# Designing a nanobody against a DUF1643 protein

The target is a bacterial DUF1643 domain-containing protein.

Target sequence: MKSSAIFSEDRQYRYLLEREWDSTRPNVLFICMNPSIANETENDPTATRCINFAKSWGFGSLSMMNLYAYIDTYQKNMWNDDVDPVGVDNDIKIIEVAKKSDKVVVAWGNNVFHHRAKELFNKLSKENIELWCFKINKSGMPAHPLYQKGDTVLIKYEIT

Starting nanobody, numbered sequentially: EVQLVESGGGLVQPGGSLRLSCAASGSDFVIIKMAWYRQAPGKGRELVAGINFLGSIKYADSVKGRFTISRDNAKNTLYLQMNSLRPEDTAVYYCAFRLRSSVTRKLYTYWGQGTLVTVSS

All structures and binding outcomes here are computed, not measured.

## Trial 1

Q: The binder's K58 rests on target W79, and its L107 lies along target D82, V83 and D84. Do K58R and L107M make a better predicted binder?

A: Yes, and it becomes the template, the best design so far, on which further changes are made. Both residues keep their partners, so the contacts don't explain the gain.

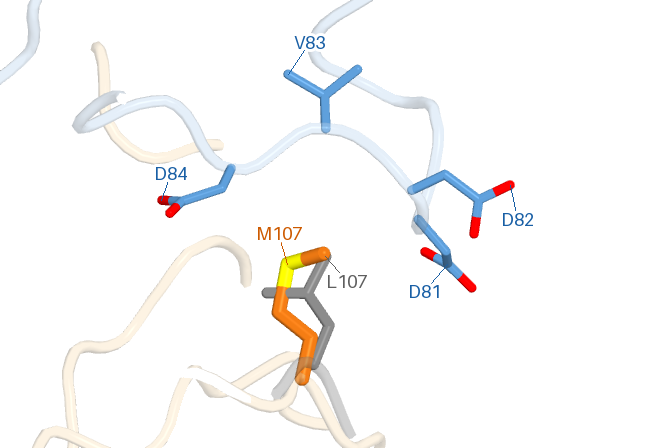
L107M beside target D81 to D84, with the old side chain gray, the new one orange and target residues blue. Here and below, any dashes link polar atoms that lie close in one sampled model; the discussion ignores those that don't recur across predictions.

## Trial 2

Q: Binder G55 grazes target N111, while R100 forms salt bridges with target D84 and E119. Would we regret G55T with R100Y?

A: Probably; predicted binding worsens. T55 settles against N111 and Y100 still touches D84, but uncharged tyrosine cannot form salt bridges. That loss is a plausible cause, though T55 may contribute.

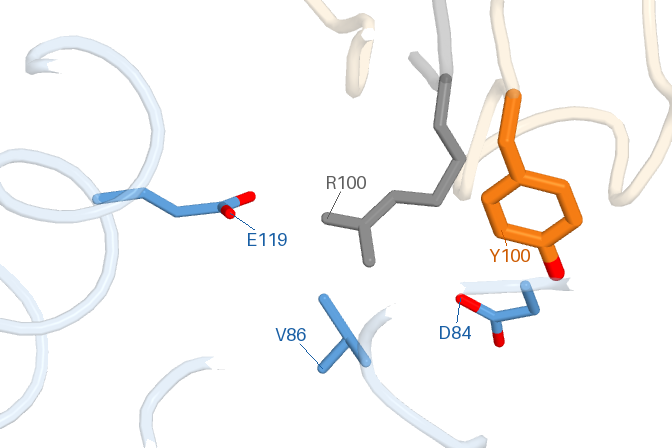
R100Y with target D84, V86 and E119.

## Trial 3

Q: Binder K33 hydrogen-bonds to the backbone of target W79 and pairs with D81, while G50 skims W79. Do K33D and G50Q improve affinity?

A: No, predicted affinity drops. Q50 reaches W79, but D33 makes no lasting contact. Aspartate is short, negative and cannot donate lysine's hydrogen bond, making it the likelier culprit.

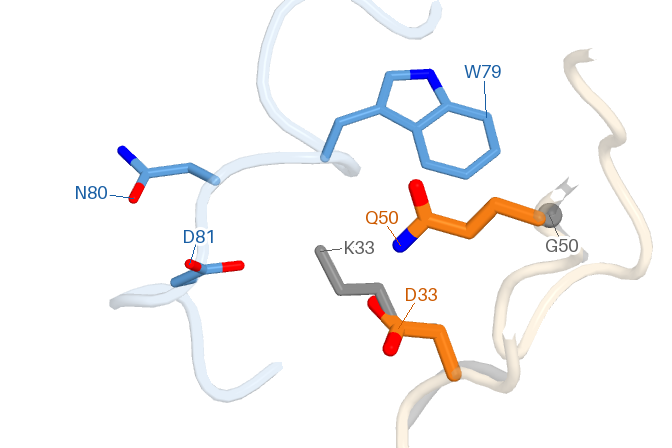
K33D and G50Q with target W79, N80 and D81.

## Trial 4

Q: Binder S56 brushes target Q75 and W79, and R58 leans on W79. Does S56N with R58P beat the template?

A: No, they are predicted to be on par, and the template stays. N56 only skims target K76 and W79. P58 still meets W79, suggesting that this contact needs no positive charge.

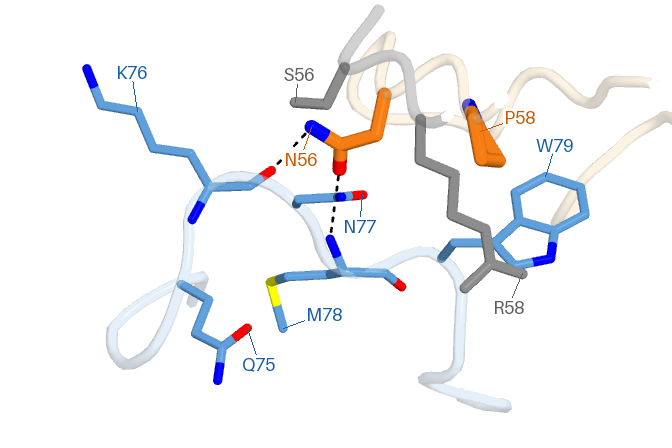
S56N and R58P with target Q75 to W79.

## Trial 5

Q: Binder I32 sits against target P85. Is I32V a change we would regret?

A: No, it improves predicted binding and enters the template. V32 keeps P85, binder V30 shifts from target R116 to V86, and binder R98 pairs with target D82, although R100 loses its bridge to E119. The smaller side chain may let CDR1 settle more comfortably.

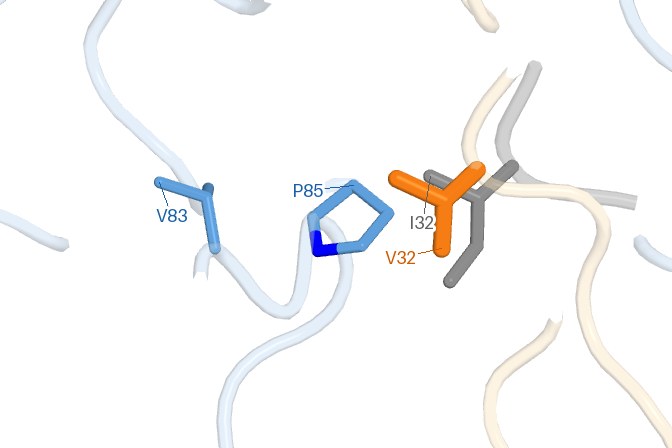
I32V with target V83 and P85.

## Trial 6

Q: Binder G26 has no consistent target partner, and I51 only grazes target W79. Does affinity rise with G26M and I51V?

A: No, predicted affinity is steady, so neither is kept. M26 brushes target H115 while binder F29 loses its packing there, and V51 remains marginal. Both changed positions seem peripheral.

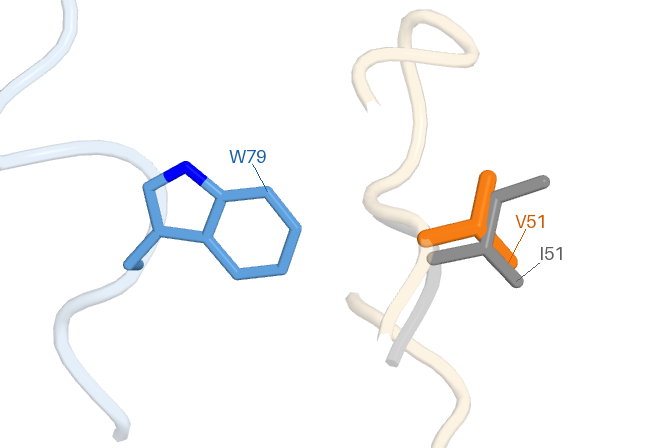
I51V with target W79.

## Trial 7

Q: Binder F29 lies against target H115. Is the F29L version the better binder?

A: No, it is predicted to be poorer. L29 still touches H115, but binder L54 and R71 lose hydrogen bonds to target N111. A flat aromatic ring probably suits the histidine, or supports the loop, better than branched leucine.

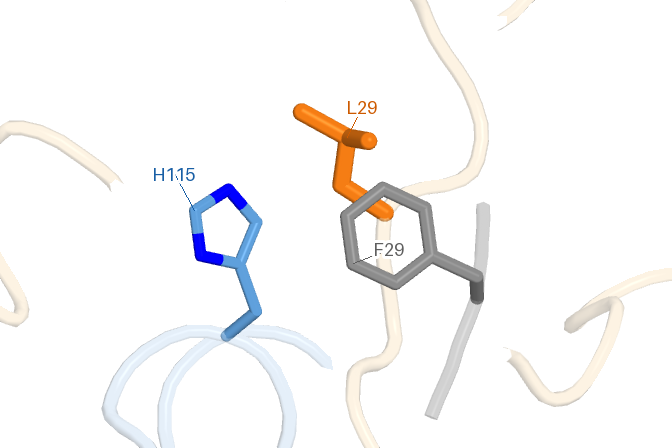
F29L with target H115.

## Trial 8

Q: Binder S27 holds no regular contact, and F29 again rests on target H115. Would we regret ordering S27T with F29Q?

A: Very likely; predicted binding falls sharply. Both new residues hydrogen-bond to H115 through their backbones, but the ring's packing disappears, as does binder N73's backbone bond to target H114. With trial 7, this suggests the ring matters, though T27 may share the blame.

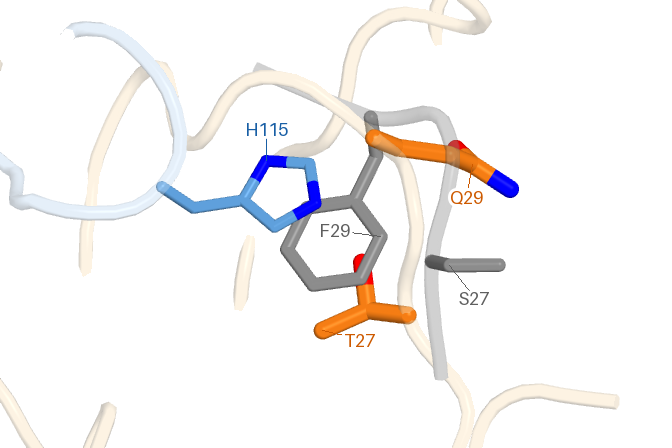
F29Q and S27T with target H115.

## Trial 9

Q: Binder I31 contacts target F113, and R58 contacts target W79. Do I31W and R58M strengthen binding?

A: No, computed affinity drops. Both keep their partners, but binder N73 loses its backbone bond to target H114. Since position 58 tolerated proline, crowding by the bulky tryptophan is the likelier explanation.

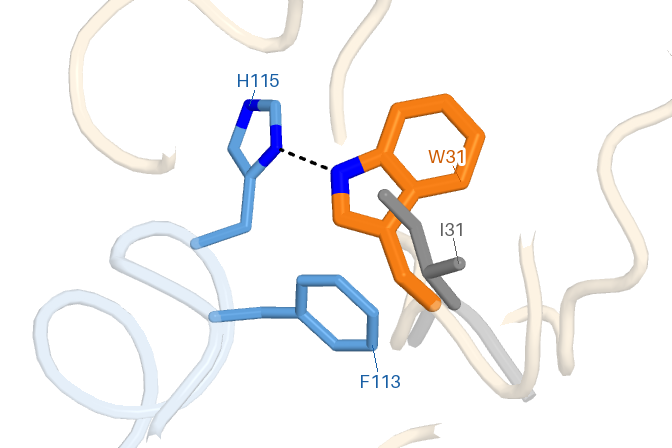
I31W with target F113 and H115.

## Trial 10

Q: Binder I51 sits at the fringe of target W79. Does I51N give a better binder?

A: No, the prediction puts them level, and I51 stays. Asparagine makes the same glancing contact, so this position apparently contributes little to the interface.

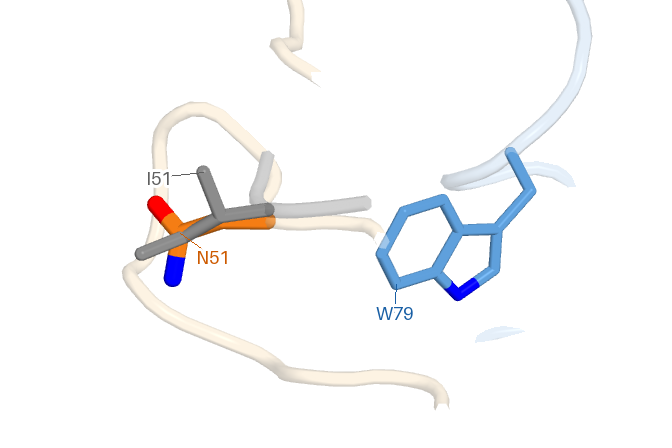
I51N with target W79.

## Trial 11

Q: Binder F53 nestles against target Y68 and P85, and S102 hydrogen-bonds to target E119. Would F53K with S102D be a regrettable order?

A: Probably; predicted binding is far worse. The complex cannot be modelled reliably, so no new contacts can be read. Lysine would bring charge into a hydrophobic patch, and aspartate would face the negative E119. Either could be responsible.

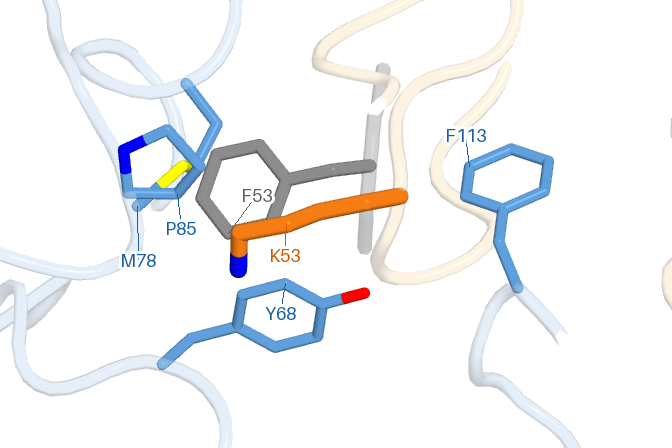
F53K with target Y68, M78, P85 and F113.

## Trial 12

Q: Binder R98 touches target D81, hydrogen-bonds to its backbone and forms a salt bridge with D82. Does R98D improve affinity?

A: No, predicted affinity holds steady, and R98 stays. D98 loses those contacts, while binder K33 gains a hydrogen bond to the backbone of target M78 and F53 reaches target F113. These may compensate, or the salt bridge may be worth little.

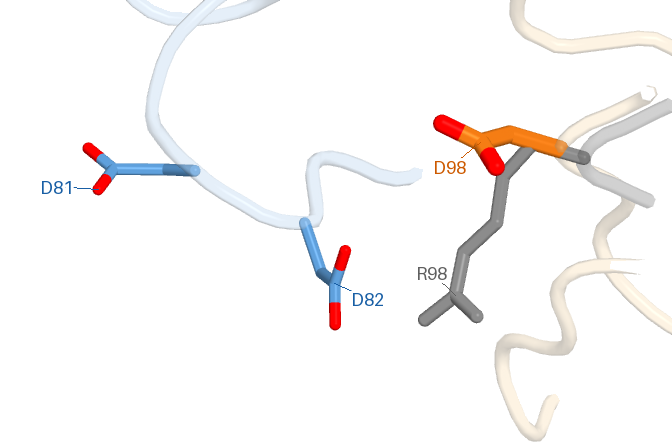
R98D with target D81 and D82.

## Trial 13

Q: Binder R58 rests on target W79. Does restoring lysine with R58K outdo the template?

A: No, they are predicted to be on par, so R58 remains. Lysine makes the same contact, which points to L107M as the likely source of the gain in trial 1.

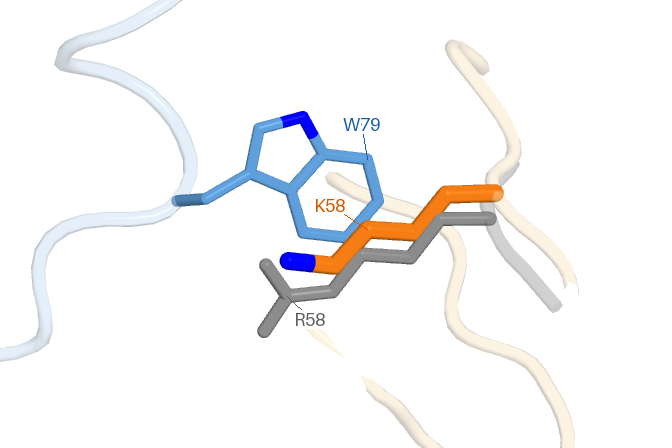
R58K with target W79.

## Trial 14

Q: Binder I57 makes only glancing contact with target W79. Would we regret I57M?

A: Not really; predicted binding is unchanged, and the template stands. M57 stays at the edge of W79, presumably too far out to matter.

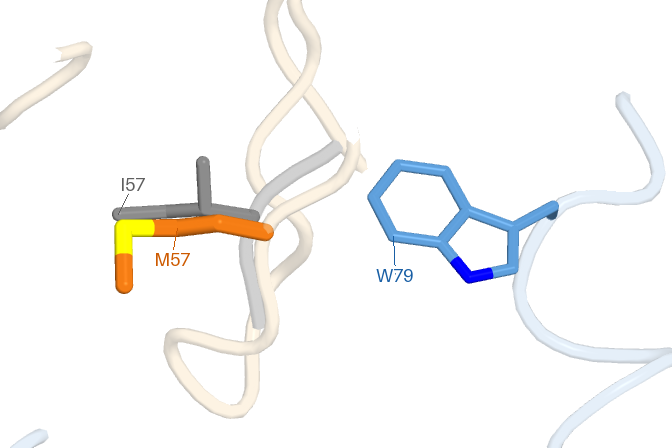
I57M with target W79.

## Trial 15

Q: Binder N52 touches target W79, and F53 lies against target Y68 and P85. Do N52T and F53V raise affinity?

A: Yes, predicted affinity improves, and both are kept. T52 hydrogen-bonds to target Q75 and contacts M78 and W79. V53 keeps its partners and adds F113, while binder L54 gains target Y68 and Y70, though some hydrogen bonds to target N111 and V112 are lost. Compact side chains may seat CDR2 more closely, but neither change was tested alone.

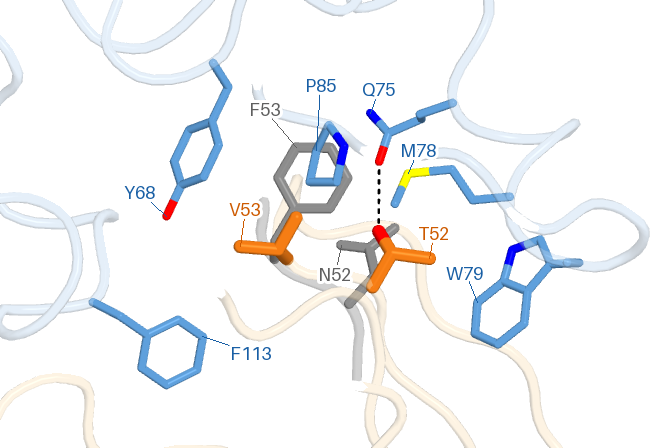
F53V and N52T with target Y68, Q75, M78, W79, P85 and F113.

## What the target wants

The best design carries I32V, N52T, F53V, K58R and L107M. It is predicted to bind far better than the start, with a confidently modelled interface.

Final sequence: EVQLVESGGGLVQPGGSLRLSCAASGSDFVIVKMAWYRQAPGKGRELVAGITVLGSIRYADSVKGRFTISRDNAKNTLYLQMNSLRPEDTAVYYCAFRLRSSVTRKMYTYWGQGTLVTVSS

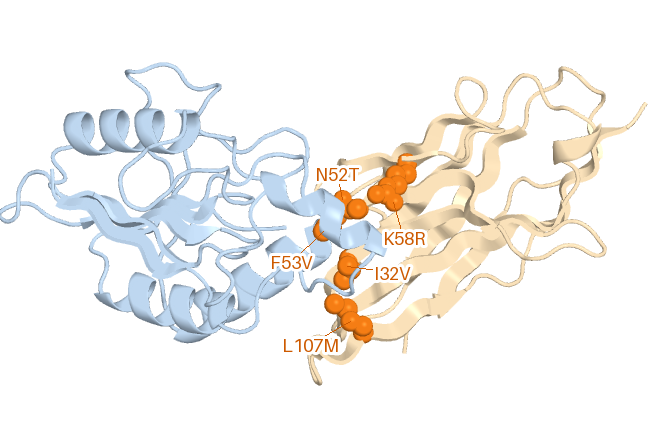
The final complex, with the target pale blue, the binder pale orange and side chains that differ from the start as orange spheres.

The predictions favor modestly sized hydrophobic residues at the center: binder I31 against target F113, V32 against P85, and V53 and L54 around Y68, with T52 reaching Q75. They also favor aromatic F29 against target H115 and flexible M107 along target D82 to D84.

Among polar contacts, they support keeping binder K33 for the backbone of target M78 and W79, R100 for D84, and S102 for E119, though each was changed only in a pair. Framework R71, N73 and N76 add modelled hydrogen bonds along target N110 to H115, but were never varied. Binder positions 51, 57, 58 and 98 look tolerant.

The predictions argue against losing the ring at binder position 29 and, less certainly, against bulk at 31, charge at 53, acids at 33 or 102, and removing the positive charge at 100.